Tuning a minibinder against an LPS-assembly lipoprotein

The starting design is a 70-residue minibinder that lays two helices and their connecting loop across the strands of its target, the LPS-assembly lipoprotein of an Alphaproteobacteria bacterium.

Target sequence: MSVRRAIVDTTRRGLVLAALTALPACGLRPLYGGGEGVSPAGAPSGGVRGDLAAIKIATIAERGGQVLRNALLDHLTPEGEPRQPLYNLVVTRAESEQSPLRRLDEVAMLQILRVSATWSLRDPTGATLTAGVSRAVARFDLTRSQPATEAARENARERAARDLAEDIRVKLALYFRQRRGL

Starting binder sequence: QVEVYEEQLEALQDAMIALRKAAEAAEEGEEEEDNPFGGYSKEELAEIREVIKDPYEQTVEGWIEAMANQ

Modelled complex:
């Protein structure tokens, strides 16, 4: 688009000068770069924390997806889902189990649950702002009791989901910090 | 439901296209503007591509199964 090209040219000249002067400003601005006190009512106030709180987390398919979605709610929007979200986070999930079953007797066997997620942060128009992948591993024991094994597996899913949610939170926070120039 | 899988598949397909474009730009020594995977090294992009395969395949399978149960 022609208007964007003209704006980009002006921004490039300013960007070069700003880059040379931004180093001292970054050192002076950590307190102000958070957007403190800008708008408590609907805009993302509180800097990056406010940005995270403005994310709506889309439904994730299947039961394991709901476990992950619950962990994401706890990590990204602990005070509740936003009433007017500024972002939509779409997550897909896969899991697999690995068992070194070659050496097993009557003793509980170690199982490794691997969970991976692909996530995409979108604006209200549906355009992708950023995306990434995250992985988590959780271990659990196989026992002779099937109900106990299923409970252990579910506990492992919950642990993996918390680790995934934290990794996703960190990566989204990094994106928002970079977007804000922090 | 089918709608959830479709939303997930759309995001996955967009991510895979962005990954391919970022990998092509990285091989040419360029950085693609407005690409969510811009700025990653070739090795990082290859790792992301390997990780995304599992969610992609399992989401496709889930979508097909959901369509069959409608």
């Amino acid at each position: 688009m022609s208007v964007r090209r003209a704006i980009v040219d002006t921004t490039r000249r300013g960007l070069v000068l700003a880059a040379l002067t931004a180093l001292p400003a970054c050192g002076l601005r950590p307190l102000y770069g958070g957007g403190e006190g800008v708008s408590p009512a609907g805009a993302p106030s509180g800097g990056v924390r406010g940005d995270l709180a403005a994310i709506k987390i889309a439904t994730i398919a299947e039961r394991g997806g709901q476990v992950l979605r619950n962990a994401l709610l706890d990590h990204l929007t602990p005070e509740g889902e936003p009433r007017q979200p500024l972002y939509n986070l779409v997550v897909t999930r896969a899991e697999s189990e690995q068992s070194p079953l070659r050496r097993l007797d009557e003793v509980a066997m170690l199982q490794i649950l691997r969970v991976s997620a692909t996530w995409s942060l979108r604006d209200p128009t549906g355009a992708t702002l950023t995306a990434g992948v995250s992985r988590a591993v959780a271990r659990f024991d196989l026992t002779r009791s099937q109900p106990a094994t299923e409970a252990a597996r579910e506990n492992a899913r919950e642990r993996a989901a918390r680790d995934l949610a934290e990794d996703i939170r960190v990566k989204l926070a990094l994106y928002f910090r970079q977007r804000r120039g922090l | 439901q089918v709608e959830v899988y479709e939303e997930q598949l759309e995001a996955l397909q967009d991510a895979m296209i962005a990954l391919r474009k970022a990998a092509e730009a990285a091989e040419e020594g360029e950085e693609e503007e407005d690409n969510p995977f811009g700025g990653y090294s070739k090795e990082e992009l290859a790792e992301i591509r390997e990780v995304i395969k599992d969610p992609y395949e399992q989401t496709v399978e889930g979508w097909i199964e959901a369509m069959a149960n409608q």

In binder helix 1, V4, Y5 and Q8 meet the target loop from T59 to E62. Further along, A11 and L12 rest on the target's strands, flanked by a hydrogen bond from E7 to target N88 and a salt bridge from D14 to target R122. The binder's loop brings P36 and F37 against target A131, and helix 2 runs from target V133 across to A94 and E95.

All structures and binding outcomes here are computer predictions, not measurements. Each round makes a mutation in the incumbent, the best design so far, and is judged against it.

1. Binder A11->V leaves predicted binding about the same. Alanine in helix 1 touches target V90, and valine also reaches T118, W119 and S120. There appears to be room for a small branched side chain, but the wider contact brings no clear benefit. The starting design remains the incumbent.

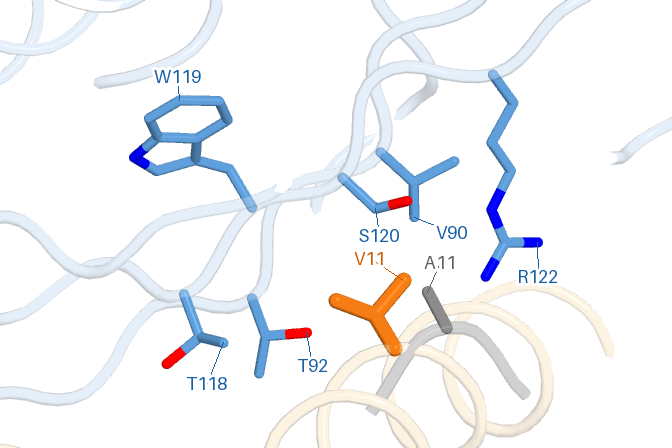
Binder A11->V, with the old side chain in gray, the new one in orange, and target residues including V90, T118, W119 and S120 in blue. Dashes in these pictures mark polar contacts in a single prediction; the description keeps to bonds found in a majority of the models.

2. Binder A18->L is predicted to strengthen binding. Alanine at this helix 1 position has no steady partner, whereas leucine reaches T128 in a target loop. Binder T59 also gains contact with target T92. The longer nonpolar side chain plausibly extends the buried surface at the edge of the interface. The mutation is carried forward.

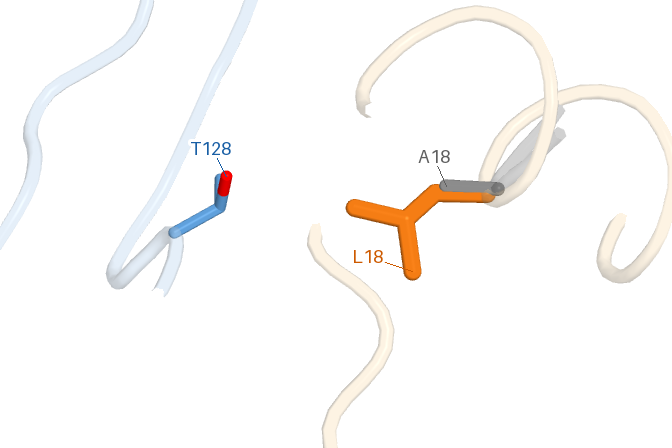
Binder A18->L beside target T128.

3. With F37->I in its loop, the design is a much poorer predicted binder. Phenylalanine lies against target A131. Isoleucine keeps that contact and adds T130, while the backbone of binder P36 gains a hydrogen bond to the same threonine. These contacts do not explain the loss, though a β-branched residue may suit the loop's shape less well. F37 stays.

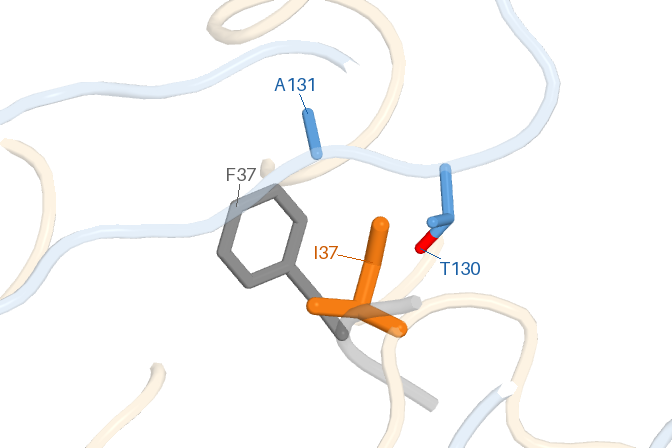
Binder F37->I near target T130 and A131, with the old binder laid onto the new pose.

4. Binder E47->Q, in helix 2, is predicted to weaken binding greatly. Glutamate only grazes target R135, and neutral glutamine has no steady contact. The pose shifts, breaking the links from binder E7, Q8 and E10 to target N88, A61 and R122, respectively. So faint an original contact does not readily account for a disturbance reaching the other helix. The mutation is dropped.

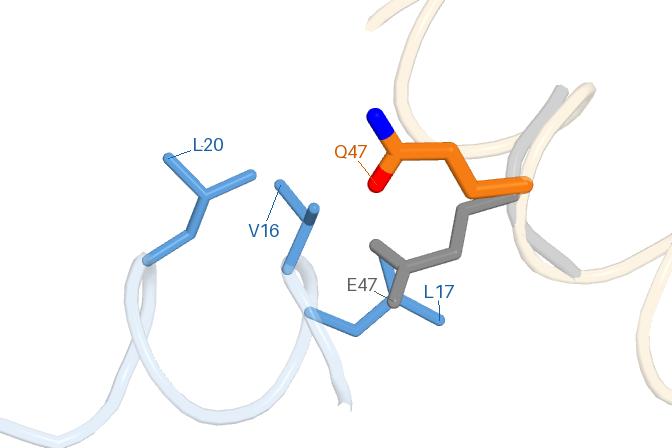
Binder E47->Q with target V16, L17 and L20, the old binder superimposed on the new pose.

5. By the model, P36->M makes the binder far less likely to bind. The loop proline sits against target T130 and A131, but with methionine the binder cannot be placed reliably. Proline restricts its own backbone, so a flexible replacement may leave the loop less well organized for contact. The incumbent keeps P36.

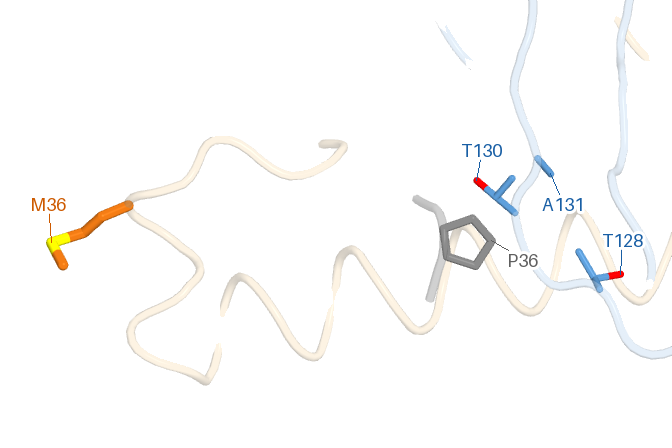
Binder P36->M near target T128, T130 and A131, with the variant laid onto the earlier design's pose.

6. Binder Q58->L is predicted to be severely damaging. Glutamine in helix 2 touches target A94 and hydrogen-bonds to the backbone of E95. The leucine variant finds no dependable binding position. Its side chain cannot form hydrogen bonds, which suggests that the polar link helps locate this helix. Q58 is retained.

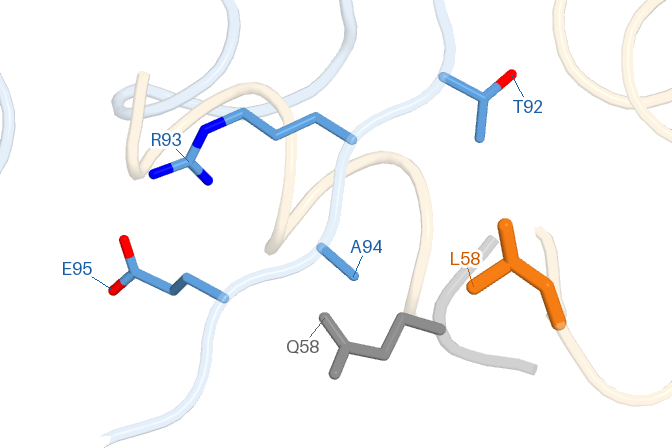
Binder Q58->L beside target T92, R93, A94 and E95, with the variant placed in the earlier design's pose.

7. After Y5->H, near the start of helix 1, the binder is predicted to bind worse. Tyrosine lies against target A61 and E62 and hydrogen-bonds to the glutamate, while histidine keeps only the A61 contact. The shorter side chain probably cannot span the distance covered by tyrosine's ring and hydroxyl. The incumbent stands.

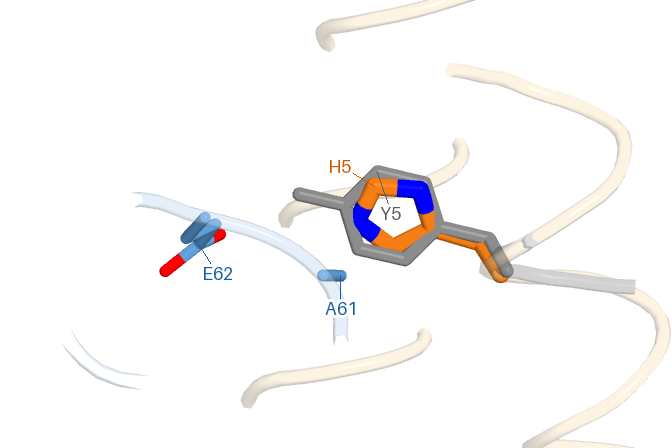
Binder Y5->H beside target A61 and E62.

8. L12->H, in helix 1, gives a better predicted binder. Histidine preserves leucine's contacts with target T92 and T118 and adds a hydrogen bond to T118. Binder Q8 gains contact with target I60 and a backbone hydrogen bond to T92, although binder E10 loses its salt bridge to target R122. Threonine carries both a methyl and a hydroxyl, so a polar ring may match this surface better than a pure hydrocarbon. H12 joins L18 in the incumbent.

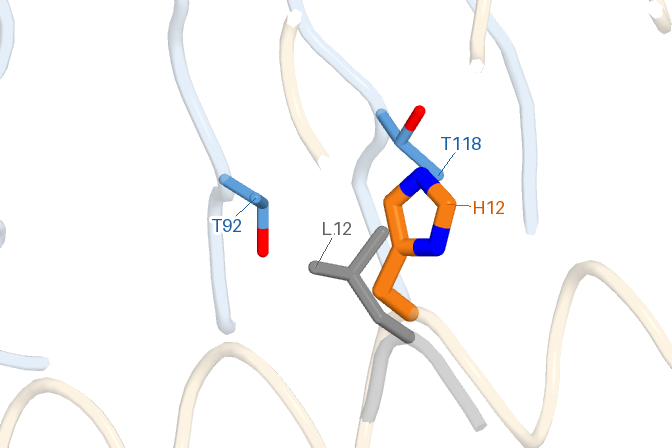
Binder L12->H with target T92 and T118.

9. Binder A11->V, now next to H12, is predicted to be tolerated, with little change either way. Valine extends alanine's contact with target V90 to T92, T118, W119 and S120. The salt bridge from binder E10 to target R122 returns, but binder Q8 loses its backbone hydrogen bond to target T92. Gains and losses may roughly cancel, and A11 stays.

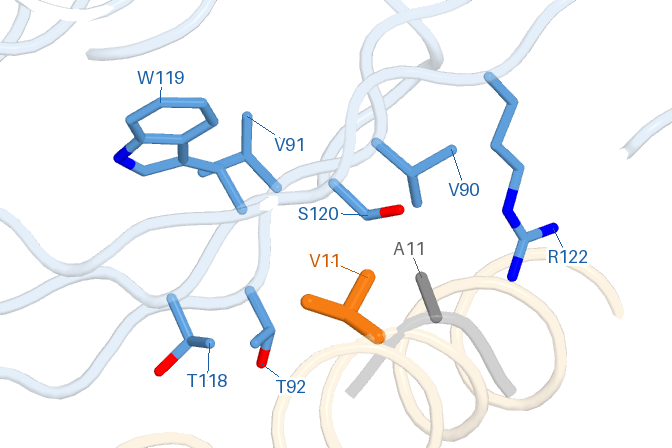
Binder A11->V among target V90, T92, T118, W119, S120 and R122.

10. Binder A11->W is predicted to weaken binding sharply. Where alanine meets only target V90, tryptophan also spreads over T118, W119, S120 and R122. The pose moves, and binder E7 parts from target V90, while binder Q8 loses its hold on target I60 and T92. The large ring seems to push helix 1 out of its seat. The mutation is discarded.

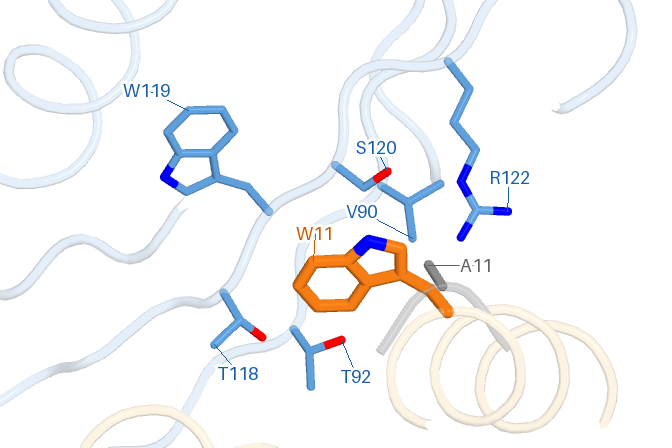
Binder A11->W among target V90, T118, W119, S120 and R122.

11. In the present incumbent, binder E47->Q makes little difference to predicted binding. Glutamate here forms a salt bridge with target R135, which glutamine gives up. Meanwhile binder E10 regains its bridge to target R122, perhaps in compensation. The contrast with round 4 suggests that a mutation's cost depends on the rest of the design, and that the R135 bridge is dispensable here. With no clear gain, E47 remains.

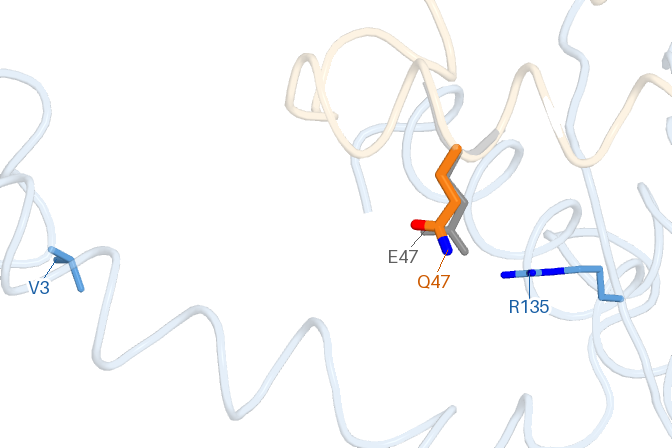
Binder E47->Q with target V3 and R135.

12. With Q58->L made in this incumbent, the binder is predicted to bind far worse. Glutamine's contact with target A94 and its hydrogen bond to the E95 backbone disappear, and leucine meets target T92 in a different pose. Together with round 6, this supports the idea that glutamine fixes the position of helix 2. Q58 is again retained.

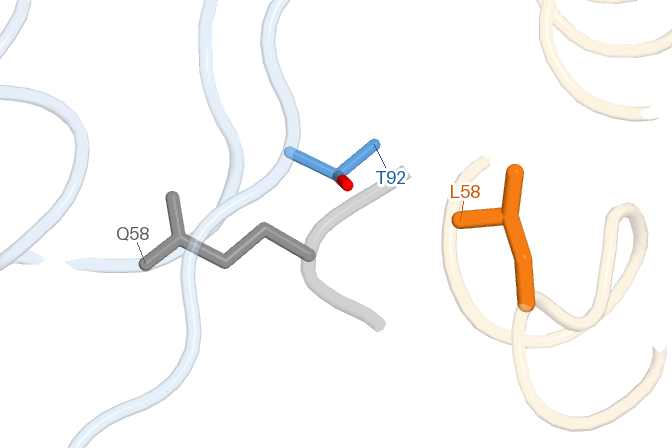
Binder Q58->L near target T92, with the old binder laid onto the new pose.

13. Q8->L leaves the binder much less likely to bind, by the model. This helix 1 glutamine touches target I60, hydrogen-bonds to the backbone of A61, and bonds through its own backbone to T92. No trustworthy pose emerges with leucine. As at binder position 58, a side-chain bond to the target's backbone looks like an anchor that a hydrocarbon of similar size cannot replace. Q8 stays.

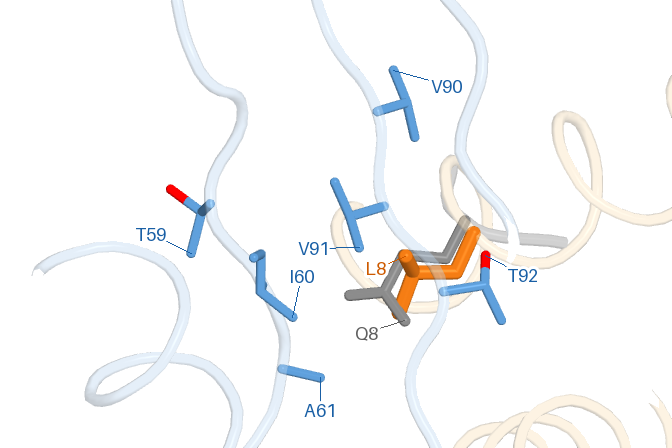
Binder Q8->L near target I60, A61, V91 and T92, with the variant placed in the earlier design's pose.

14. Binder A15->L is predicted to be advantageous. Alanine in helix 1 only brushes target T118 and A131, whereas leucine rests against both. Binder Q8 also gains contact with target V91 and T92, and binder E10 recovers its salt bridge to target R122, though binder I52 leaves target V133. The benefit may come from filling a gap, from a slight reseating of the helix, or both. The incumbent now carries L12->H + A15->L + A18->L.

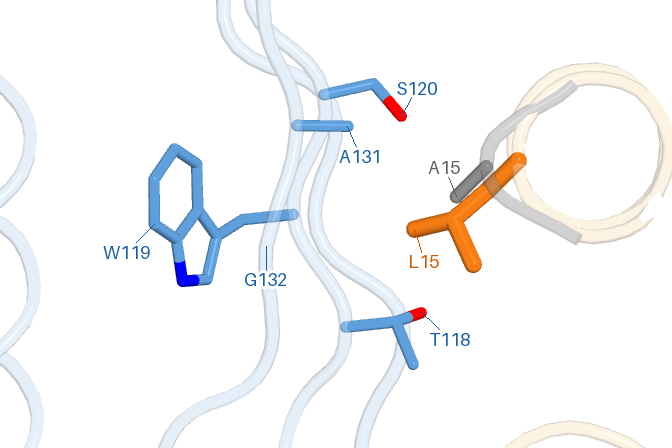
Binder A15->L with target T118, W119, S120, A131 and G132.

15. Y5->Q yields a far poorer predicted binder. Glutamine hardly reaches target A61 and loses tyrosine's contact and hydrogen bond with E62. As the pose shifts, binder V4 leaves target I60 and A61, and binder Q8 loses its bond to the A61 backbone. Read alongside round 7, this suggests that both tyrosine's ring and its hydroxyl help hold the target loop. The incumbent is unchanged.

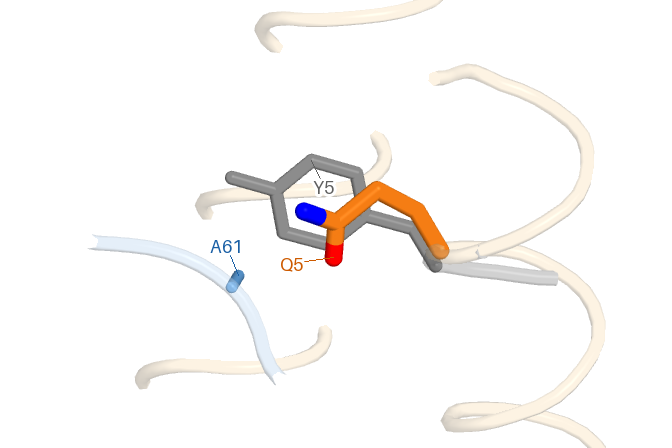
Binder Y5->Q near target A61, with the old binder superimposed on the new pose.

16. Binder A11->W, now a helical turn from L15, is predicted to be highly damaging. Tryptophan reaches beyond target V90 to V91, T92, T118, W119 and S120, but the binder is displaced. Its E7 loses target N88 and V90, and its V4 loses target I60. As in round 10, extra bulk appears to buy local contact at the expense of the helix's overall fit. A11 is kept.

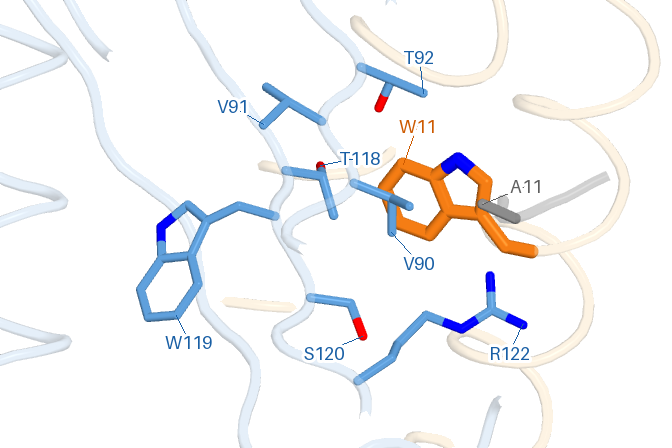
Binder A11->W among target V90, V91, T92, T118, W119 and S120.

17. Binder P55->M, in helix 2, is predicted to weaken binding greatly. Methionine retains proline's contacts with target T92, R93, A94, S116 and T118 and adds A117, so the local contacts do not explain the result. Binder Q8, however, loses target V91 and its backbone bond to T92. The longer side chain may crowd the neighboring helix, or proline's rigid backbone may itself matter. P55 stays.

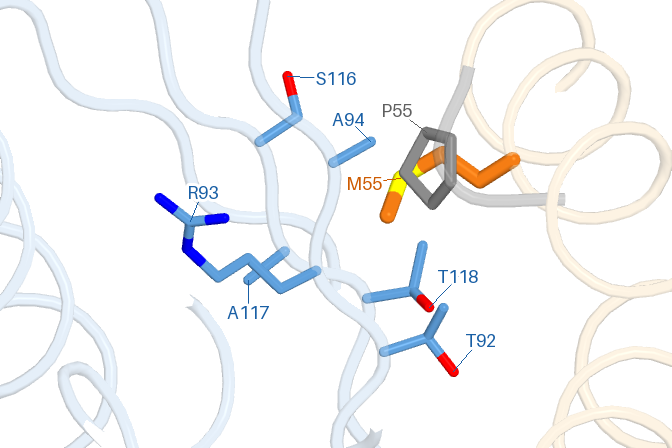
Binder P55->M with target T92, R93, A94, S116, A117 and T118.

18. Binder L15->S is predicted to bind about as well as the incumbent. Leucine sits against target T118 and A131, while serine only skims these and S120. Since a small polar residue does comparably well, gap filling alone is unlikely to explain round 14, and the contacts leave the reason unsettled. The incumbent keeps L15.

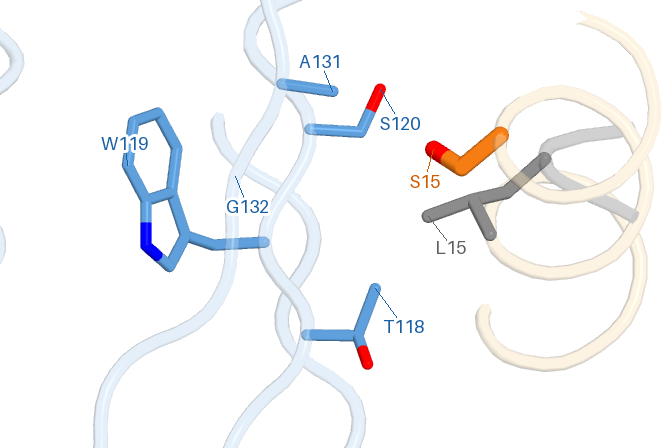
Binder L15->S with target T118, W119, S120, A131 and G132.

The best design overall is the one from round 14, carrying L12->H + A15->L + A18->L. It is predicted to bind far better than the starting design, and its interface is modelled with confidence.

Final binder sequence: QVEVYEEQLEAHQDLMILLRKAAEAAEEGEEEEDNPFGGYSKEELAEIREVIKDPYEQTVEGWIEAMANQ

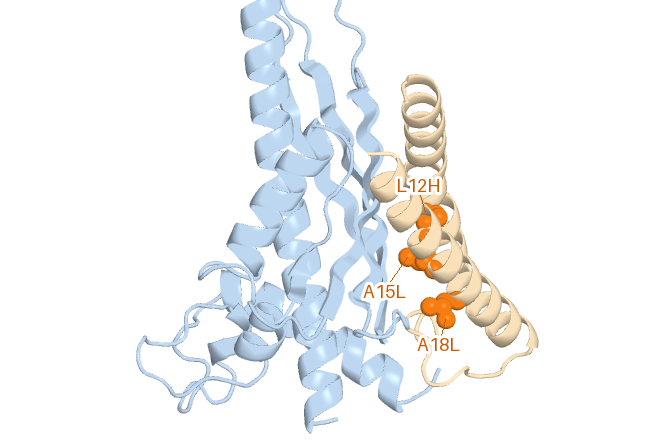
The whole final complex, with the target in pale blue, the binder in pale orange, and the side chains that differ from the start as orange spheres.

For this target, the predictions favor a binder held by polar anchors around a closely fitting center. Binder Q8 and Q58 hydrogen-bond to the target backbone at A61 and E95, and binder Y5 offers an aromatic ring and a hydroxyl to target A61 and E62. Over target V90, binder position 11 is best kept small, as alanine or valine. At position 12, histidine, which can hydrogen-bond to target T118, is preferred to leucine. Leucine is favored over alanine at binder position 18, where it reaches target T128, and at position 15, where serine does about as well. Binder P36, F37 and P55 are best retained, although only one alternative is tested for each.

The predictions disfavor leucine in place of either anchoring glutamine, shorter substitutes for Y5, and tryptophan at position 11. Removing the charge of binder E47 is risky, being tolerated in one background and very costly in another. Added contact is a poor guide by itself, especially when it displaces the hydrogen bonds that appear to hold the binder in place.